The target was F0F1 ATP synthase subunit epsilon from Nitrosophilus.

Target sequence: MKSLFDLIIISPTKKLIIKDIEFFRGEDESGTFGILAHHIEFLTILTRSIGIIKKDGKEQYIALNKGILRFNDNKLFITTREFIISDKLEMLKDIIDKKFKKIEEQEKVFRHNIQKLEKEFIKKVIKMEKELE

Starting nanobody, numbered sequentially along the chain: QVQLQESGGGLVQAGGSLRLSCAVSGSSFSTYAMDWYRQAPGKQRELVASLLPGGTTIYADSVKGRFTITRDNAKNTVYLQMNSLKPEDTAVYYCHAQAALRKLGAPPEDYWGQGTQVTVSS

Predicted structure:
Amino acid sequence: MKSLFDLIIISPTKKLIIKDIEFFRGEDESGTFGILAHHIEFLTILTRSIGIIKKDGKEQYIALNKGILRFNDNKLFITTREFIISDKLEMLKDIIDKKFKKIEEQEKVFRHNIQKLEKEFIKKVIKMEKELE
Amino acid sequence: QVQLQESGGGLVQAGGSLRLSCAVSGSSFSTYAMDWYRQAPGKQRELVASLLPGGTTIYADSVKGRFTITRDNAKNTVYLQMNSLKPEDTAVYYCHAQAALRKLGAPPEDYWGQGTQVTVSS
Repeated sequence: MKSLFDLIIISPTKKLIIKDIEFFRGEDESGTFGILAHHIEFLTILTRSIGIIKKDGKEQYIALNKGILRFNDNKLFITTREFIISDKLEMLKDIIDKKFKKIEEQEKVFRHNIQKLEKEFIKKVIKMEKELE
Repeated sequence: QVQLQESGGGLVQAGGSLRLSCAVSGSSFSTYAMDWYRQAPGKQRELVASLLPGGTTIYADSVKGRFTITRDNAKNTVYLQMNSLKPEDTAVYYCHAQAALRKLGAPPEDYWGQGTQVTVSS
């Protein structure tokens, strides 16, 4: 029996549901981590980084503009400012460096709101965790 | 093939309530995530609410506590109850259905309604 899990990715402008993935690799402040099926409950804050999704023996990359990752009940839930999936790693590196960095620089002009935005994302993840259970 | 038709939009005063409906035709209604998006003039379309197949609901922070998404599987209909409406809720509201991807790299299977205008006057 192959151990698989579902991935749900949400941003303010779009959502994607991917069934039966084999693993996810991501990055938080502590470094790179991996998620496999039936992983223990896990909650972390994602960096502006490129992750890996494996499904049906194939891998694709996902550019993530920070976010919150929660694994529970064999489902991986990601809430992010923006995400883009591609098999072209160099394209995603450009998006990270140019598009996502531009958004971050604009937010530095209004620096006082950054903490509120992160706190609001954390509150949303905690509320969604209670609703999923 | 899935078709979506919104109804229930209109003009309402700030503080009022409105209920949008989305009739879904075609098979497999229960397997789709059902969403409401909105787009105000000059702005990017944004996710307002999502109801996942397992019953999990997701709301944009700007509408949390005021809007409620529900579904009626017997009528193949999704609702958005909008309470305590504000002028900034003025937008075209779109119903959206999304199937989970079965193969990585395939185009997403999703369907859009034509939209219904909601206008909240001050």

All structures and binding outcomes described here came from computational prediction, not from measurement.

The first step built Gln98Glu and Gly105Leu, both in CDR3, into the starting design, which served as the baseline. The variant was predicted to be a much weaker binder. Gln98 had hydrogen-bonded to target Lys15, including its backbone, while Gly105 only grazed target Gln60. The variant could not be placed reliably on the target. Glutamate lacks glutamine's hydrogen-bond donor, which may have mattered, although the added bulk at 105 could also have contributed.

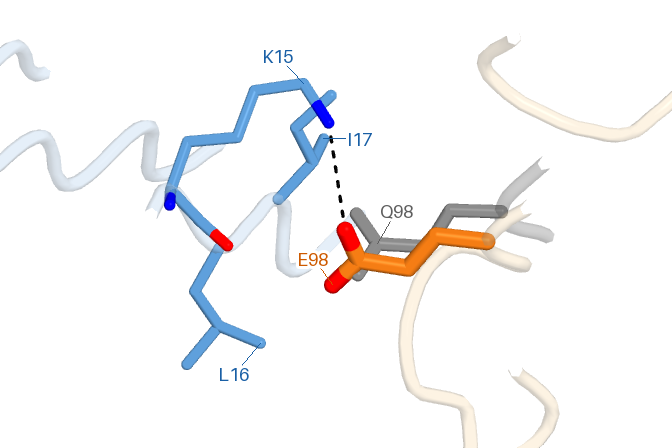
Gln98Glu beside target Lys15, Leu16 and Ile17, with the old side chain in gray, the new one in orange and target residues in blue. In every panel, a dashed line is a polar contact in that particular model; some don't hold up in repeat predictions, and the text doesn't count them.

With Asp35Phe in CDR1 and Arg102Lys in CDR3, the modelled complex bound far less tightly than the baseline. Asp35 had formed a salt bridge with target Lys15, whereas Arg102 just brushed target Lys55 and Asp56. No dependable binding geometry emerged. Phenylalanine cannot pair with a charge, making it the likelier cause.

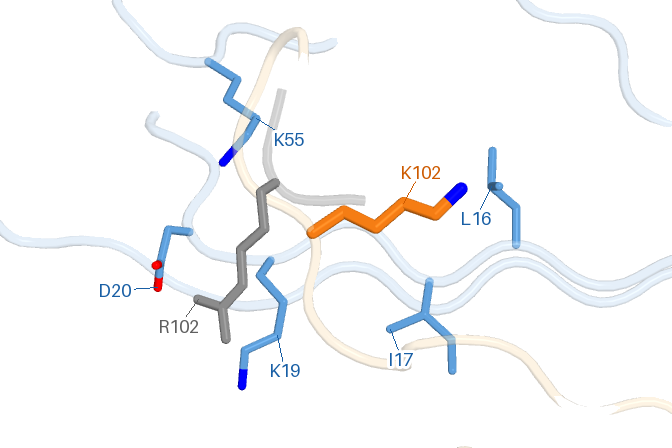
Arg102Lys, overlaid on the earlier design's pose, near target Lys19, Asp20 and Lys55.

Asp35Glu with Leu101Phe made predicted binding deteriorate sharply. Leu101, in CDR3, had rested against Leu16 and Ile18 of a target strand and made a backbone-to-backbone hydrogen bond with target Ile17. The variant's placement was uncertain. Glutamate kept the charge and phenylalanine stayed hydrophobic, so the extra size of either may have spoiled the fit.

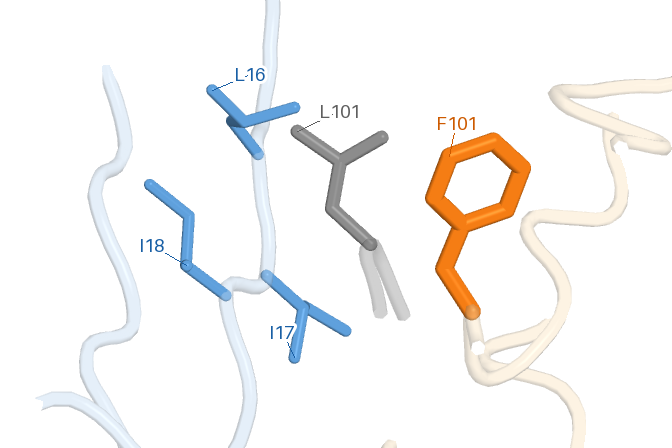
Leu101Phe, overlaid on the earlier design's pose, beside target Leu16, Ile17 and Ile18.

Predicted affinity after Gln98Leu and Arg102Lys was greatly reduced, and the model settled on no clear arrangement. Leucine's side chain could not make Gln98's hydrogen bonds to target Lys15. That was a plausible cause, though Arg102Lys was never tested alone.

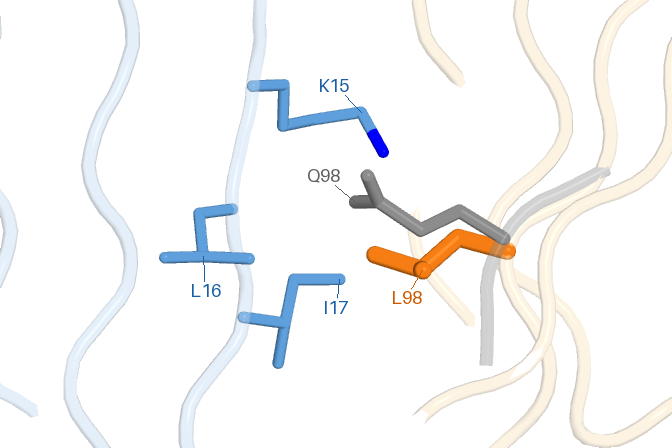
Gln98Leu, overlaid on the earlier design's pose, beside target Lys15, Leu16 and Ile17.

For Tyr59Thr in CDR2 with Leu104Ile in CDR3, computed affinity was lower than the baseline's. Tyr59 had made no consistent target contact, but Leu104 had nestled among target Ile18, Ile53, Lys55 and Gln60. The variant lacked a reliable docking position. Isoleucine branches closer to the backbone and may have fitted this patch poorly, or losing Tyr59 may have acted indirectly.

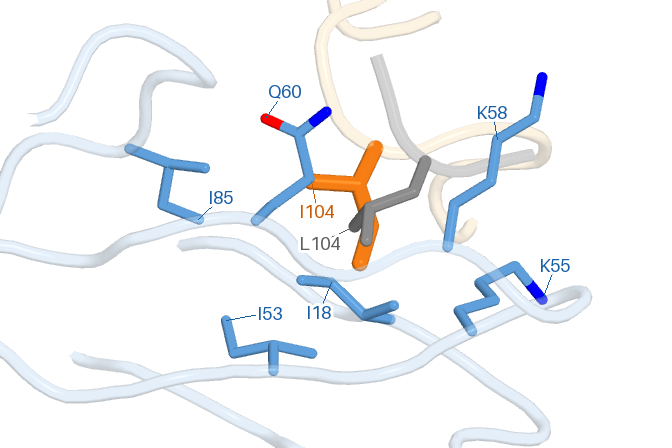
Leu104Ile among target Ile18, Ile53, Lys55 and Gln60.

The next step combined Ala100Pro and Leu101Ile in CDR3 and gave a stronger predicted binder. Pro100 lay against target Ile17 and Lys19, as alanine had. Ile101 kept leucine's contacts and added backbone hydrogen bonding with target Lys19. Binder Arg102 also came to rest on Lys19, while binder Pro108 lost contact with target Leu16. Proline restricts the backbone and isoleucine favors extended conformations, so together they may have steadied the loop along the target strand. This variant became the baseline.

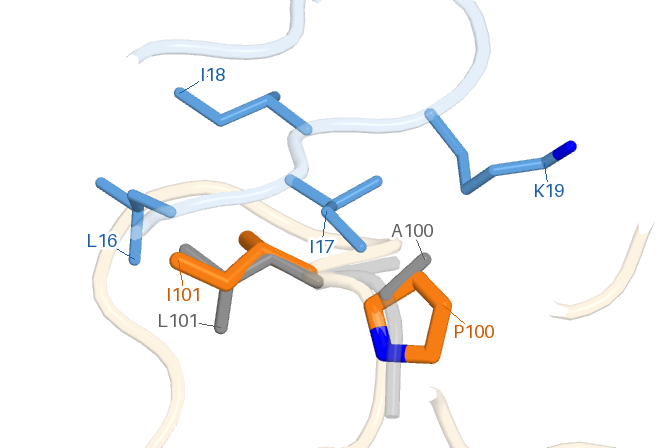
Leu101Ile and Ala100Pro along target Leu16, Ile17, Ile18 and Lys19.

The complex carrying Gln98Trp and Ile101Tyr was predicted to bind much less tightly. Its geometry could not be established. Large rings had replaced both the amide that bonded to target Lys15 and the compact side chain lying on target Leu16 and Ile18, and may have crowded CDR3 away from the strand.

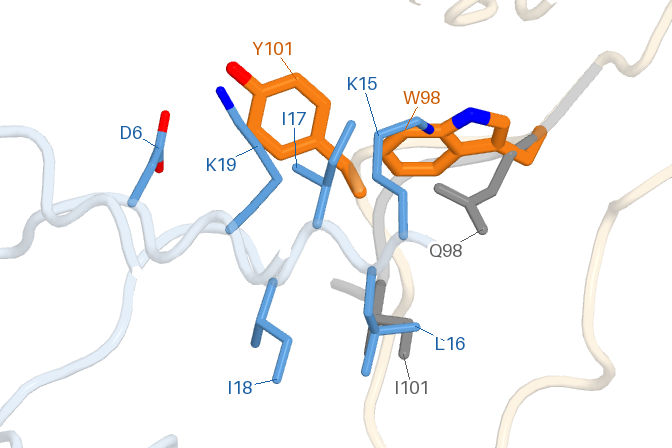
Ile101Tyr and Gln98Trp, overlaid on the earlier design's pose, along target Lys15 to Lys19.

With Gly54Trp in CDR2 and Arg102Tyr in CDR3, modelled binding improved. Gly54 had made no lasting contact, whereas Trp54 covered target Ile8, Ile17 and Lys75. Tyr102 preserved arginine's contact with target Lys19 and its backbone hydrogen bond with target Lys55. The gain could have come from newly buried hydrophobic surface, from removing a positive charge beside lysines, or from both. Both changes entered the baseline.

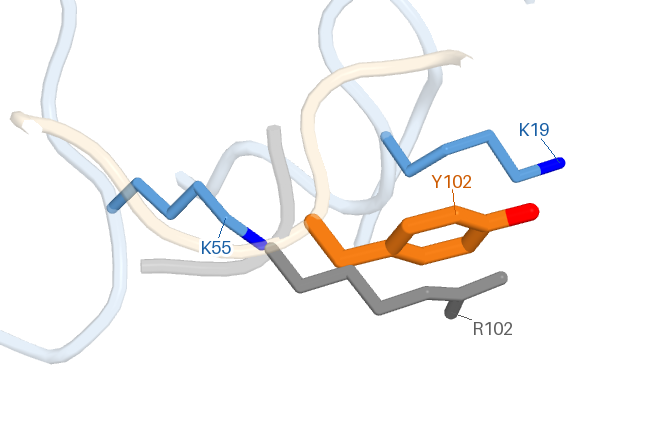
Arg102Tyr next to target Lys19 and Lys55.

Computed affinity after Leu52Phe and Ile58Leu, both in CDR2, was sharply reduced. Phe52 retained leucine's contacts with target Ile8, Lys15 and Ile17 but lost target Phe77. Leu58 touched target Ile10, as isoleucine had. These modest differences did not fully explain so large a drop, though they suggested that shape mattered as well as hydrophobicity.

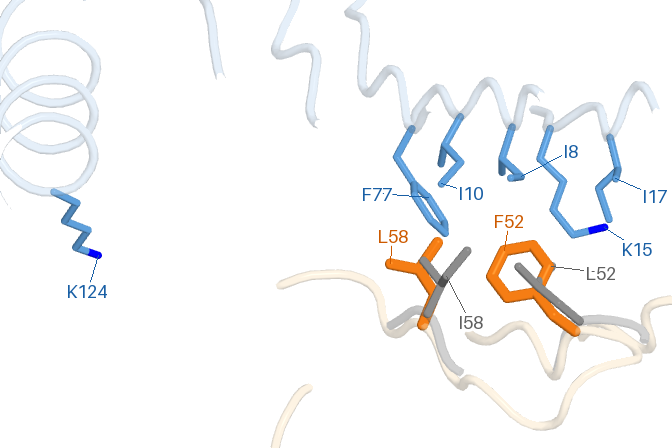
Leu52Phe and Ile58Leu near target Ile8, Ile10, Lys15, Ile17 and Phe77.

For Asp35Gly with Leu104Gln, predicted affinity was far lower, and no trustworthy complex was obtained. Glycine removed the acid that paired with target Lys15, and glutamine put a polar group where leucine had met target Ile18 and Lys55. Either loss could have been responsible.

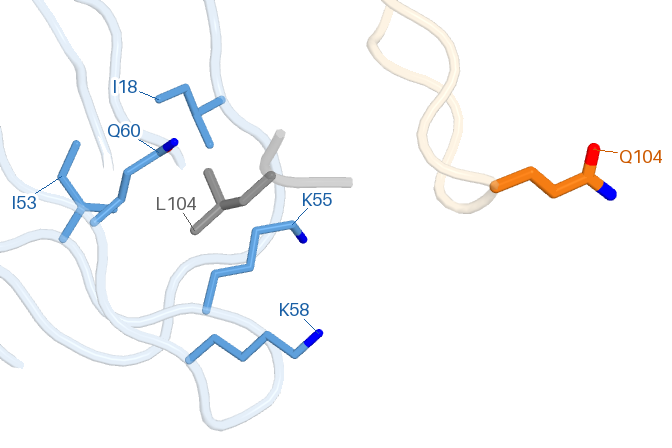
Leu104Gln, overlaid on the earlier design's pose, near target Ile18, Ile53, Lys55 and Gln60.

Trp54Gly and Ile101Leu, which restored two starting residues, yielded a weaker predicted binder. Gly54 gave up the contacts with target Ile8, Ile17 and Lys75. Leu101 kept its backbone hydrogen bonds and target Ile18 but lost target Leu16, while binder Leu104 picked up target Ile53. This was consistent with Trp54 or Ile101 being useful, without separating them.

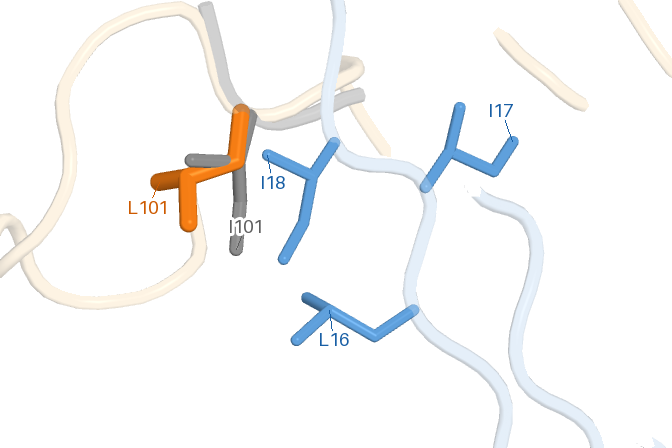
Ile101Leu beside target Leu16, Ile17 and Ile18.

With Ile101Leu and Leu104Val, the modelled complex bound far less tightly than the baseline. This time Leu101 retained all of isoleucine's contacts, and Val104 still met target Ile18 and Lys55 while adding target Gln60. The contacts therefore left the drop unexplained, although the shorter valine may have filled the patch less well.

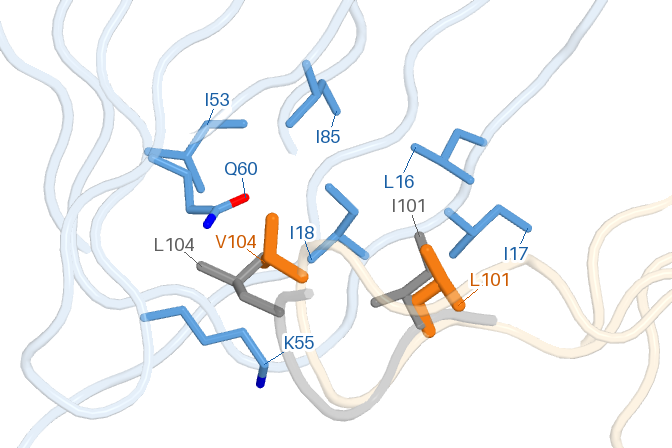
Ile101Leu and Leu104Val near target Leu16, Ile18, Ile53, Lys55 and Gln60.

Ile58Met with Leu104Ser caused a steep decline in predicted binding and left the binder's position unresolved. Flexible methionine replaced the branched side chain on target Ile10, and small, polar serine offered little to cover target Ile18. Every replacement of Leu104 so far had accompanied a loss, hinting that both its shape and its hydrophobicity counted.

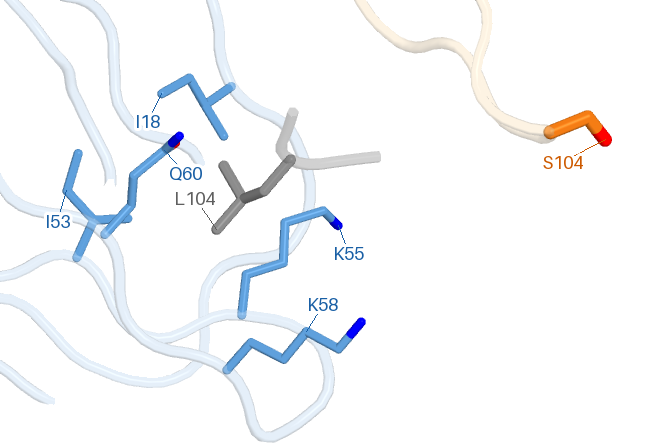
Leu104Ser, overlaid on the earlier design's pose, near target Ile18, Ile53, Lys55 and Gln60.

Expected affinity after Asp35Glu and the CDR2 change Thr56Lys was greatly reduced, with no well-defined binding mode. Thr56 had only skimmed target Phe77. Glu35 had now fared poorly alongside two different changes, suggesting that the salt bridge to target Lys15 depended on aspartate's shorter reach. A new positive charge near this lysine-rich face may also have hurt.

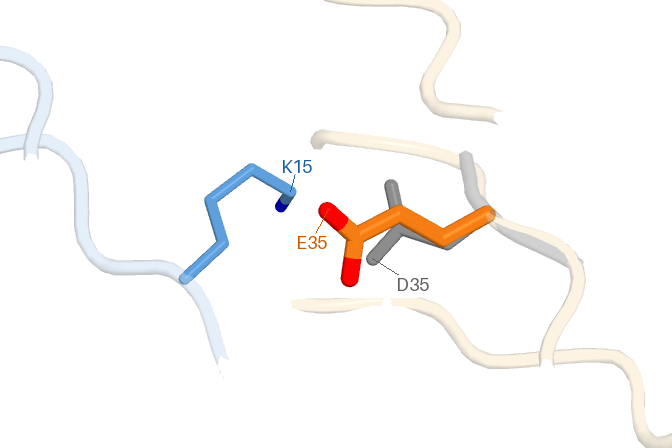
Asp35Glu, overlaid on the earlier design's pose, beside target Lys15.

For Thr31Asp with Ala33Ser, both in CDR1, computed affinity was higher. Ala33 had made only glancing contact with target Lys15 and Ile17, whereas Ser33 hydrogen-bonded to Lys15, joining binder Asp35 and Gln98 around it. Neither threonine nor aspartate at 31 consistently touched the target. The new bond was the most direct explanation, but Asp31 may have added longer-range attraction to the target's lysines. The pair was carried into the baseline.

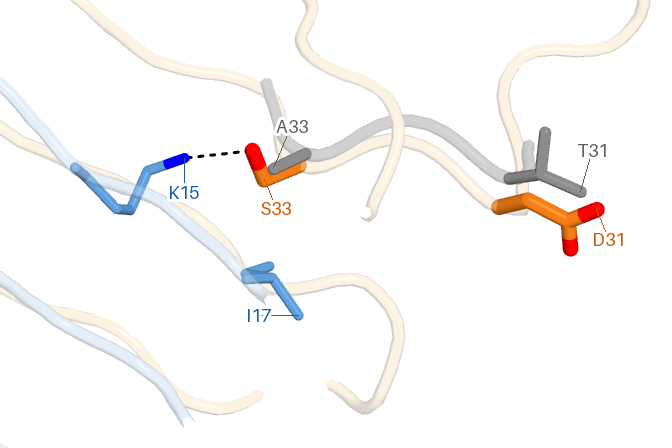
Ala33Ser and Thr31Asp, shown with target Lys15 and Ile17.

The variant with Trp54Ile and Pro100Phe was predicted to be a much weaker binder. Trp54 had lain across target Ile8 and Lys75, and Pro100 against target Ile17 and Lys19. The new contacts could not be read reliably. Isoleucine offered less surface than tryptophan, and phenylalanine may have been too large for a site that had accepted alanine and proline.

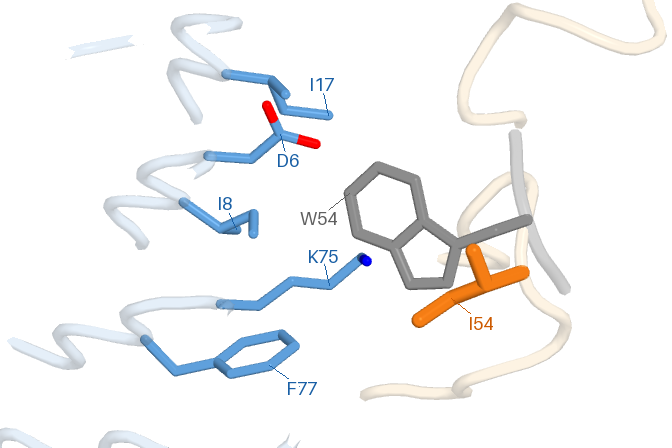
Trp54Ile near target Ile8, Ile17, Lys75 and Phe77.

With Gly105Asp and Ala106Ser in CDR3, the complex was predicted to bind about as tightly as the baseline. The faint contact between Gly105 and target Gln60 disappeared, and neither new side chain engaged the target steadily. Binder Pro108, which had regained target Leu16 in the baseline, lost it again. This part of the loop appeared peripheral, and the changes were not kept.

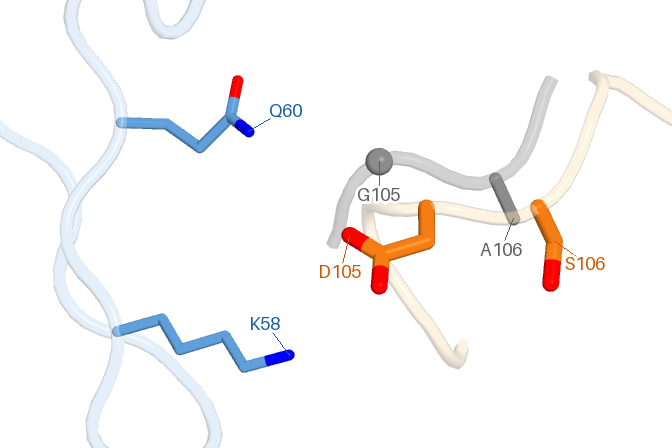
Gly105Asp and Ala106Ser near target Lys58 and Gln60.

The best design overall carried Thr31Asp, Ala33Ser, Gly54Trp, Ala100Pro, Leu101Ile and Arg102Tyr. It was predicted to bind far better than the starting nanobody, and its interface was modelled with confidence.

Final sequence: QVQLQESGGGLVQAGGSLRLSCAVSGSSFSDYSMDWYRQAPGKQRELVASLLPWGTTIYADSVKGRFTITRDNAKNTVYLQMNSLKPEDTAVYYCHAQAPIYKLGAPPEDYWGQGTQVTVSS

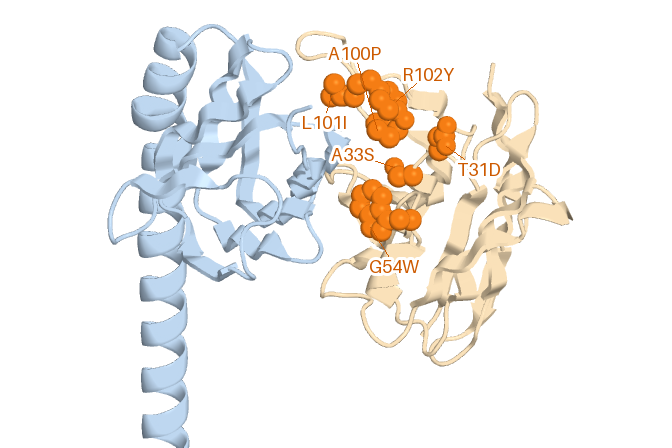
The whole final complex, with the target in pale blue, the binder in pale orange and side chains that differ from the start as orange spheres.

The predictions favored a binder that surrounded target Lys15 with polar partners: a short acid at 35, an amide at 98 and a small hydroxyl at 33. They also favored compact Pro100 and Ile101 in CDR3, with backbone bonds from 101 to target Ile17 and Lys19, followed by tyrosine at 102 against target Lys19 and leucine at 104 against target Ile53, Lys55 and Gln60. In CDR2, Leu52, Trp54 and Ile58 supplied hydrophobic cover for target Ile8, Ile10, Lys75 and Phe77. Framework residues Tyr37, Gln44 and Leu47 met target Lys14, Thr13 and Pro12, respectively.

The predictions argued against replacing Asp35, Gln98 or Leu104, against aromatic rings at 52, 100 or 101, and against shrinking Trp54, while 105 and 106 tolerated small polar residues. Because every step changed two positions, these preferences remained inferences for any single residue.